# A nanobody against a Dehalococcoidia pyridoxamine 5'-phosphate oxidase family protein

## The starting design and how it sits

The starting design is a nanobody (VHH) of 117 residues, modelled against a pyridoxamine 5'-phosphate oxidase family protein from a Dehalococcoidia bacterium. The target sequence may be just one domain of that protein.

Target: MIVGVERDSGPPSLSPSYYVMDGQDMLISTTSKRQKARSVRKNPEITLCVLDESFPFPYLTVYGKGAIDDDPTAALDVIIRIRERVSGKPLDEAGRKQAAETVEQEGRVALRVTPERFFSTPARAGQRRS

Starting nanobody: QVQLAESGGGLVQPGGSLRLSCSASGGFSRIYEVGWYRQAPGKQRELVASIYLGRSPYTNYADSVKGRFTISRDNVEKRVYLEMNNLKPEDTAVYYCNAAKISDDYWGQGTQVTVSS

The two are predicted to dock like this:
């Protein structure tokens, strides 16, 4: 998934990220010092693009609001869920402890995105959502 | 520092029940996992049950207690409980609460559980 955020000057910042769902919301792991977090604290407007690299290359664009959760346990939960999704296996106690060390060492925060509007392809080339 | 207080231990007959309680100073804020461990005389400390306190909570149980013991949390009272049913003499041990924080973990002083006829 690609995350787009505004900057104070120049073009928007684009960066790749994994995500997990929490109801209708999308959760992202980032650090408090990265552009995603800094930009969202100033302006909550955020754009997400979820790509399928298989032909015919469908994608989903999500426009929404971002919020930073500075509670390290929220960041830990997101990292655990992403790692479990990537590995296909639950983390054990050692894996959760290692994730906790990552949160502390890297200053991880949770970025919550509340979707407001969607555009998708290939929902049919002539049937675009606006 | 987090200070843990265990309660609910005691003497019970085989087949009986006890409920252990663990509380933390300041509640369980920023604690991501709580575990109950036990140590019988001359044996190593072993995990009995654990609960992950995140948004997608998990519970884990030692095989020896599965189906008899239940770990749970009460967010209102800010406590973690171990409900122990159908107790057996081999469950006799000191039971310890462990709370895991991002930077460190903390142990209670333990509560004695004795199962004897």
């Amino acid at each position: 998934m690609i995350v787009g955020v505004e900057r104070d000057s120049g073009p928007p910042s684009l960066s790749p990220s994994y995500y997990v769902m929490d109801g209708q919301d999308m959760l992202i792991s980032t650090t408090s010092k990265r552009q995603k977090a800094r930009s969202v604290r100033k302006n909550p407007e955020i754009t997400l693009c979820v790509l399928d690299e298989s032909f015919p290359f469908p994608y989903l664009t999500v426009y929404g609001k971002g919020a930073i959760d500075d509670d390290p346990t929220a960041a830990l939960d997101v990292i655990i869920r992403i790692r479990e999704r990537v590995s296909g296996k639950p983390l054990d106690e050692a894996g959760r402890k290692q994730a906790a060390e990552t949160v502390e060492q890297e200053g991880r925060v949770a970025l919550r995105v509340t979707p407001e509007r969607f555009f998708s392809t290939p929902a049919r080339a002539g049937q675009r959502r606006s | 520092q987090v200070q843990l207080a265990e309660s609910g231990g005691g003497l019970v007959q085989p087949g009986g029940s006890l409920r252990l309680s663990c509380s933390a100073s300041g509640g369980f804020s920023r604690i991501y996992e709580v575990g109950w461990y036990r140590q019988a005389p001359g044996k190593q400390r072993e995990l009995v049950a654990s609960i992950y306190l995140g948004r997608s909570p998990y519970t884990n149980y030692a095989d020896s207690v599965k189906g008899r013991f239940t770990i749970s949390r009460d967010n209102v009272e800010k406590r973690v409980y171990l409900e122990m049913n159908n107790l057996k003499p081999e469950d006799t041990a000191v039971y310890y609460c462990n709370a895991a924080k991002i930077s460190d973990d903390y142990w209670g002083q333990g509560t004695q559980v004795t199962v004897s006829s």

All structures and effects described here are a model's predictions, plausible but never measured. Residues are numbered sequentially along each chain, not by an antibody scheme.

The nanobody lies across two helical stretches of the target, around P72 to R81 and E93 to E104. Its I102, in CDR3, rests on a largely hydrophobic patch formed by the target's P72, L76, A100 and V103, and also reaches E104. Next to it, Y32 of CDR1 covers L76 and A100.

In CDR2, Y52 hydrogen-bonds to the target's D77 and lies against I80 and R96, while R55 reaches D22 and D77. The nanobody's E33 forms a salt bridge with R96, and its framework residue Y37 hydrogen-bonds to E93.

Each design below makes one or two swaps in the nanobody and is compared with the template, meaning the best design up to that point.

## CDR2 beside D77

The first design, R55→S, is computed to be favorable. The arginine lies against the target's D22 and D77, with a salt bridge to D22 and a backbone hydrogen bond to D77, but it also brings its positive charge close to the target's R112. Serine gives up D22, keeps the backbone bond and adds a further hydrogen bond to D77.

A small neutral hydroxyl suits an aspartate partner, and relief from the nearby R112 may outweigh the lost salt bridge. This design becomes the template.

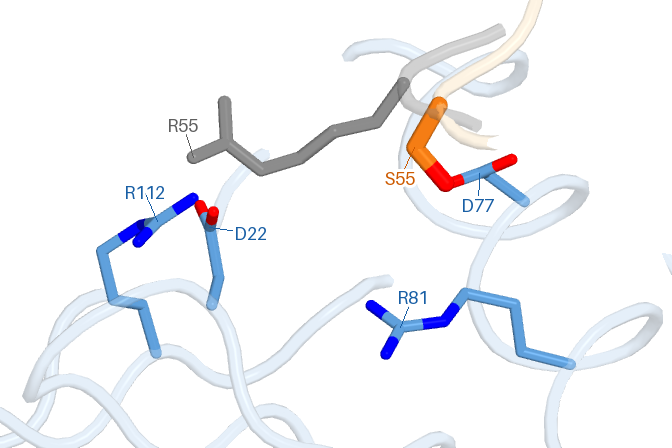
R55→S, with the old side chain in gray, the new one in orange and the target's D22, D77, R81 and R112 in blue. In every panel, a dashed line is a polar contact in that particular model; the text follows the consensus of the predictions, so the two can differ.

## The hydrophobic patch and the surrounding loops

For Y58→I/I102→W, the predicted effect is strongly negative, and the model cannot place the nanobody with any confidence. In the template, Y58 of CDR2 leans on the target's E84 and hydrogen-bonds to it, which isoleucine's side chain cannot do. Tryptophan is also much larger than the isoleucine that fits among the target's P72, L76, A100 and V103. Crowding there is plausible, but either swap could be responsible. Neither is kept.

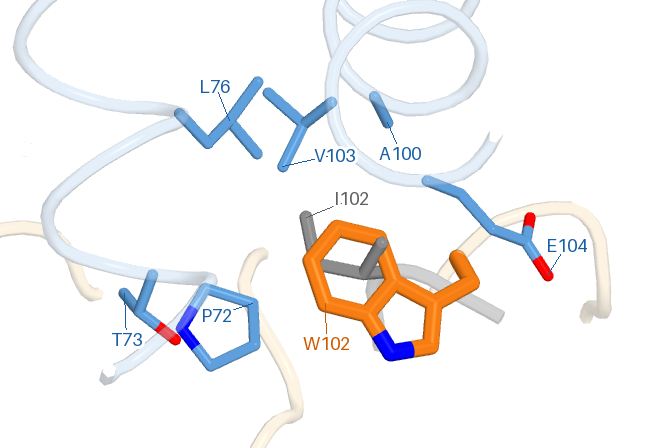
I102→W among the target's P72, T73, L76, A100, V103 and E104.

S50→Y is computed to be unfavorable. This CDR2 serine has no steady partner in the template, whereas the tyrosine reaches the target's R96, lying against it and forming a hydrogen bond. Elsewhere, the nanobody's Y58 loses its hydrogen bond to E84, and its E33 is no longer close to the like charge of E93.

These mixed changes do not clearly explain the result, though the ring may force its neighbors to shift. An added contact does not guarantee a better design, and serine stays.

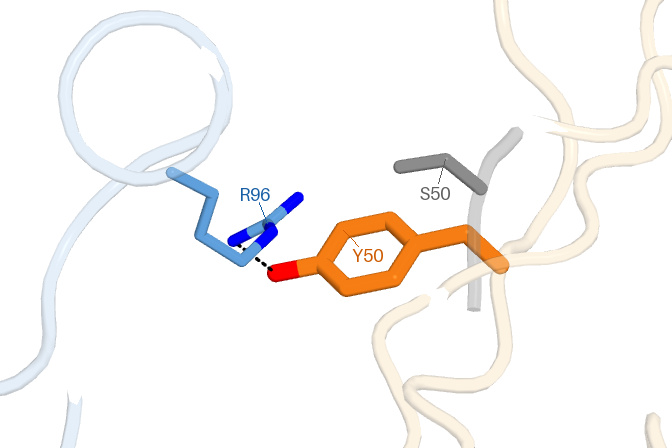
S50→Y next to the target's R96.

The predicted effect of R30→M/I102→F is large and negative, with no reliable placement of the nanobody. In the template, R30 of CDR1 lies against the target's loop residue D71 and forms a salt bridge with it. Methionine offers a long side chain but no charge. Phenylalanine, meanwhile, puts a rigid ring where a branched aliphatic group meets the hydrophobic patch. The two possible costs cannot be separated, and the template is unchanged.

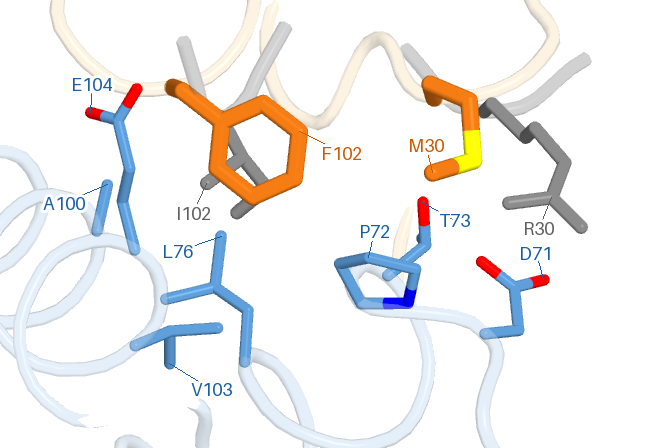
R30→M/I102→F with the target's D71, P72, L76, A100, V103 and E104.

Y32→D/S50→A is computed to be strongly unfavorable, again leaving the complex without a dependable arrangement. The nanobody's S50 has no lasting target contact to lose, whereas Y32 covers the target's L76 and A100. Aspartate would replace that broad ring with a short, charged group that is costly to bury against nonpolar side chains. That makes position 32 the likelier cause, although this pair alone cannot show it. Both swaps are dropped.

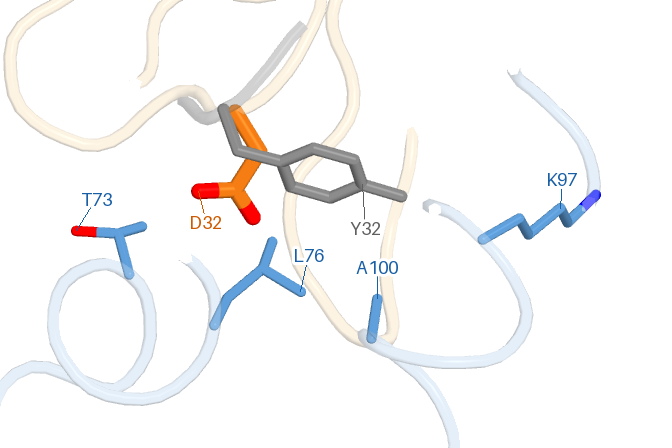
Y32→D, laid onto the template's pose, near the target's T73, L76, K97 and A100.

S103→Y comes out neutral in the prediction. The CDR3 serine only grazes the target's E104, and the tyrosine settles against it more fully. This position at the rim of the patch evidently has room for a ring, but extra contact with a charged, flexible side chain seems to be worth little. The template keeps S103.

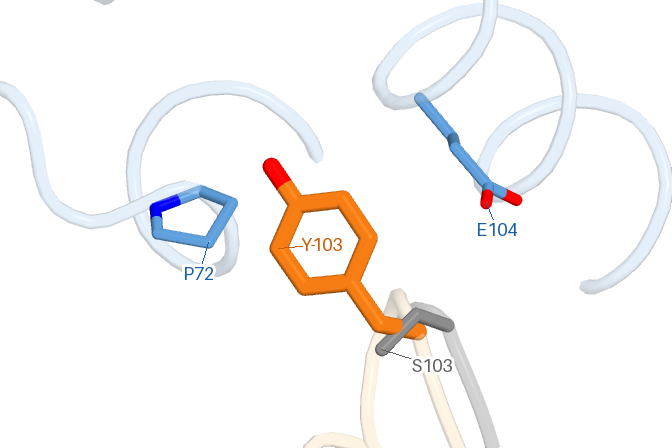
S103→Y beside the target's P72 and E104.

With G54→N/I102→R, the predicted effect is strongly negative, and no convincing complex emerges. G54 of CDR2 makes only glancing contact with the target's D77, and asparagine adds a side chain where the loop may need glycine's small size or flexibility. At position 102, arginine brings a long, charged group to a mostly nonpolar surface, even though the target's D71 and E104 lie at its edges. Either change could do the damage, and neither is carried forward.

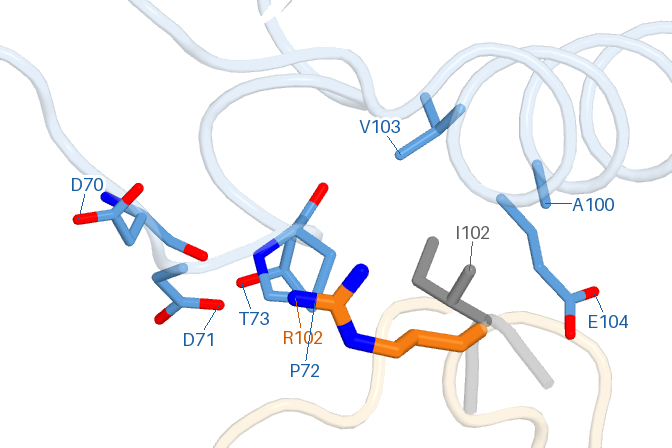
I102→R, laid onto the template's pose, among the target's D71, P72, T73, A100, V103 and E104.

## The aspartates D71 and D77

R30→L/S55→E is computed to be highly unfavorable, and the model finds no trustworthy way to dock it. Leucine cannot form the salt bridge that R30 makes with the target's D71. Glutamate puts a negative charge where S55 hydrogen-bonds to D77, with the target's D22 also nearby. Both swaps plausibly worsen the match to an acidic surface, but their shares are unknown. The template stands.

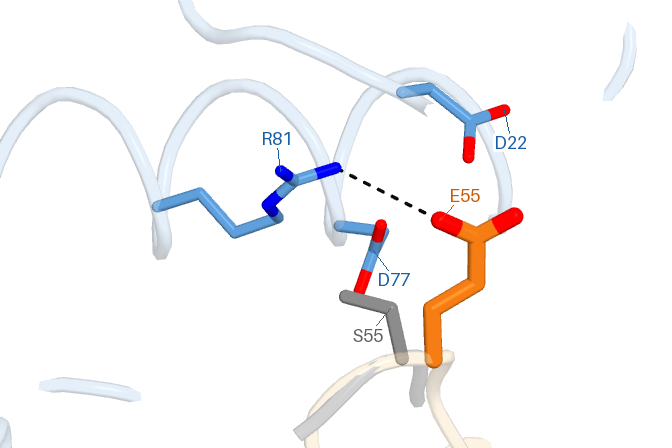
S55→E near the target's D22, D77 and R81.

S55→H leaves the prediction essentially unchanged. Histidine keeps the backbone hydrogen bond to the target's D77, loses the additional bond seen with serine and lies against R81 instead. Elsewhere, the salt bridge between the nanobody's R30 and the target's D71 disappears.

Position 55 therefore accepts more than one polar, largely uncharged side chain. The design also suggests that the D71 bridge can be lost without much cost, at least when another contact is gained. Serine is retained.

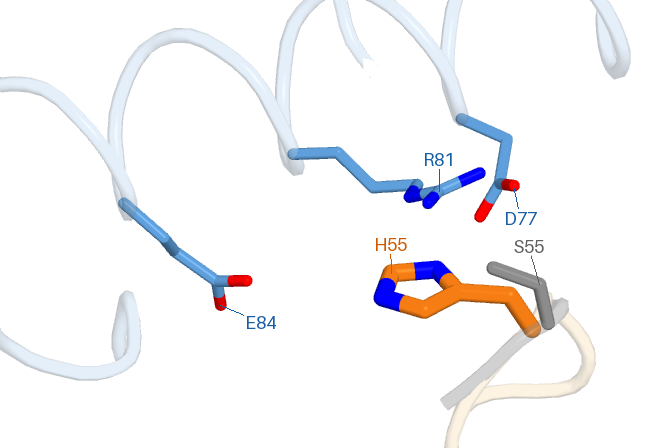
S55→H with the target's D77, R81 and E84.

## Around R96

The predicted effect of E33→D is positive. The nanobody's glutamate forms a salt bridge with the target's R96 but also sits close to the negative charge of E93. Aspartate, one carbon shorter, keeps the bridge, fits against R96 and is no longer near E93.

The surroundings adjust too. The nanobody's Y32 now lies against R96 and its framework residue N60 hydrogen-bonds to it, while Y58 loses its bond to E84. The gain probably comes from less repulsion and a closer fit around the arginine. This design becomes the template, carrying D33 and S55.

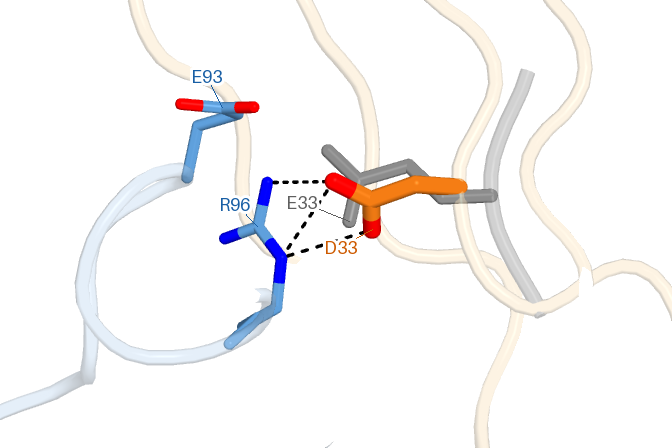
E33→D with the target's E93 and R96.

D33→M is computed to be about neutral. Methionine cannot form the salt bridge, but it lies along both E93 and R96 of the target. The nanobody's S50 gains a hydrogen bond to E93, and S56 gains bonds to E84 and R96. In exchange, Y32 and N60 lose their contacts with R96, and Y58 leaves the target's P90.

A different network thus appears to do equally well without a charge at position 33. Aspartate and methionine both avoid the like-charge encounter with E93, which may be what matters most. D33 stays.

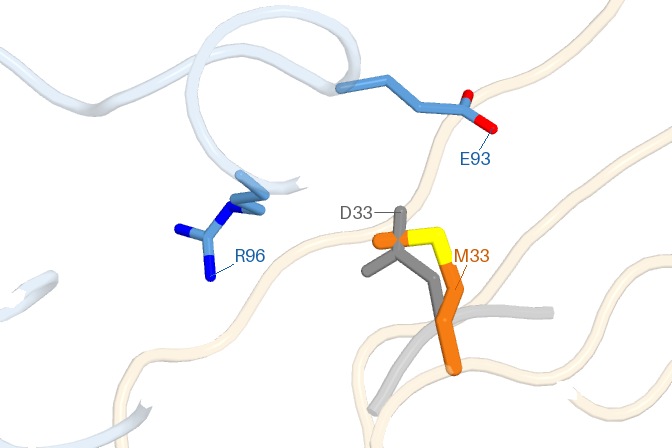
D33→M against the target's E93 and R96.

Made on its own, Y32→D has a large negative predicted effect, and the nanobody no longer has a well-defined position. In this template the tyrosine spans the target's L76, R96 and A100, linking the two helical stretches. Aspartate is too short to cover that surface, and the nearby positive charges of R96 and K97 evidently do not compensate. This swap could therefore account for the earlier Y32→D/S50→A result by itself. Y32 remains.

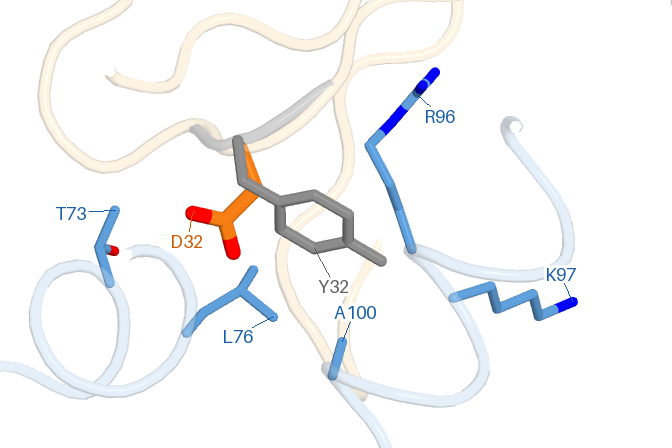
Y32→D, laid onto the template's pose, with the target's T73, L76, R96, K97 and A100.

Y52→W is computed to be strongly unfavorable as well, yielding no credible pose. The nanobody's tyrosine both hydrogen-bonds to the target's D77 and rests against I80 and R96. Tryptophan is still aromatic, but it is wider and lacks the hydroxyl at the tip. The site probably depends on tyrosine's particular shape and reach, so the template keeps it.

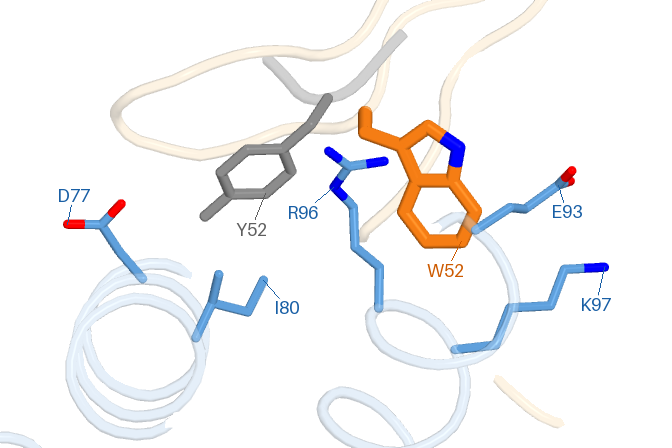
Y52→W among the target's D77, I80, E93, R96 and K97.

## Across the site, from D71 to P90

R30→K/I102→V is computed to be favorable. Lysine keeps the salt bridge to the target's D71, without the arginine's close packing against it. Valine still meets P72, L76, A100 and V103 but no longer reaches E104.

Both swaps preserve the chemistry while trimming the side chain, which may let the nanobody seat more easily. The contacts only diminish, however, so they do not explain the gain, and neither swap can be credited alone. Both enter the template.

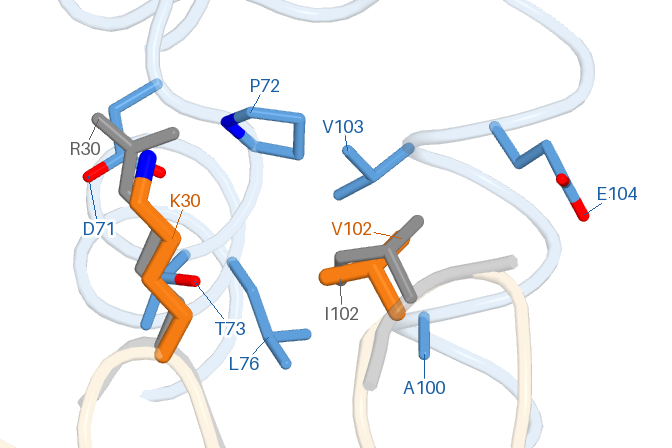
R30→K/I102→V with the target's D71, P72, L76, A100, V103 and E104.

For Y52→M/Y58→H, the predicted effect is strongly negative, and the model settles on no clear binding mode. Methionine removes the ring that lies against the target's I80 and R96, along with the hydroxyl that bonds to D77. Histidine offers a smaller, more polar ring where Y58 rests on the target's P90. The Y52→W result makes position 52 a reasonable suspect, but a contribution from position 58 cannot be excluded. Both tyrosines stay.

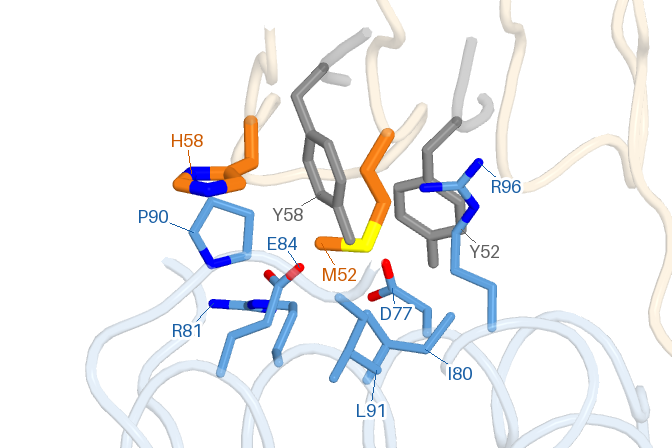
Y52→M/Y58→H with the target's D77, I80, E84, P90 and R96.

## The resulting interface

The best design overall carries R30→K/E33→D/R55→S/I102→V. It is computed to be far more favorable than the start, although confidence in its predicted interface is only moderate.

Final nanobody: QVQLAESGGGLVQPGGSLRLSCSASGGFSKIYDVGWYRQAPGKQRELVASIYLGSSPYTNYADSVKGRFTISRDNVEKRVYLEMNNLKPEDTAVYYCNAAKVSDDYWGQGTQVTVSS

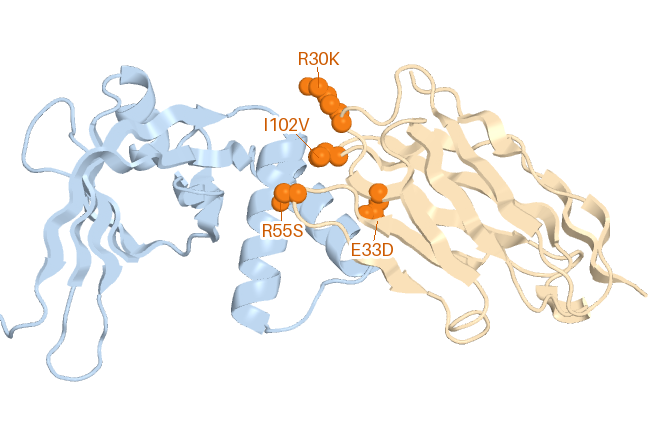
The whole final complex, with the target in pale blue, the nanobody in pale orange and the side chains that differ from the start as orange spheres.

## What this target wants from a binder

The predictions favor tyrosine at nanobody positions 32 and 52. Y32 covers the target's L76, R96 and A100, while Y52 lies against I80 and R96 and hydrogen-bonds to D77. Aspartate at 32 and tryptophan at 52 are each strongly unfavorable on their own.

For the patch of P72, L76, A100 and V103, they favor a compact, branched hydrophobic residue at position 102, such as valine or isoleucine. Every design with tryptophan, phenylalanine or arginine there fares much worse, though each carries another swap. Lysine or arginine at position 30 complements the target's D71, with lysine appearing in the best design. The case against hydrophobic residues at 30 likewise rests only on paired swaps.

Around the target's R96 and E93, the predictions favor aspartate or methionine over glutamate at position 33, and serine over tyrosine at 50. In the best design, S50 and N60 hydrogen-bond to R96. Y37, L47 and S50 meet E93, while Y58 rests on P90 and N60 on D92.

Beside D77, position 55 does best with serine or histidine. Arginine is less favorable there, and glutamate is suspect. Across the site, the predictions favor keeping the central tyrosines and avoiding both extra bulk in the core and charges that sit beside a like charge on the target.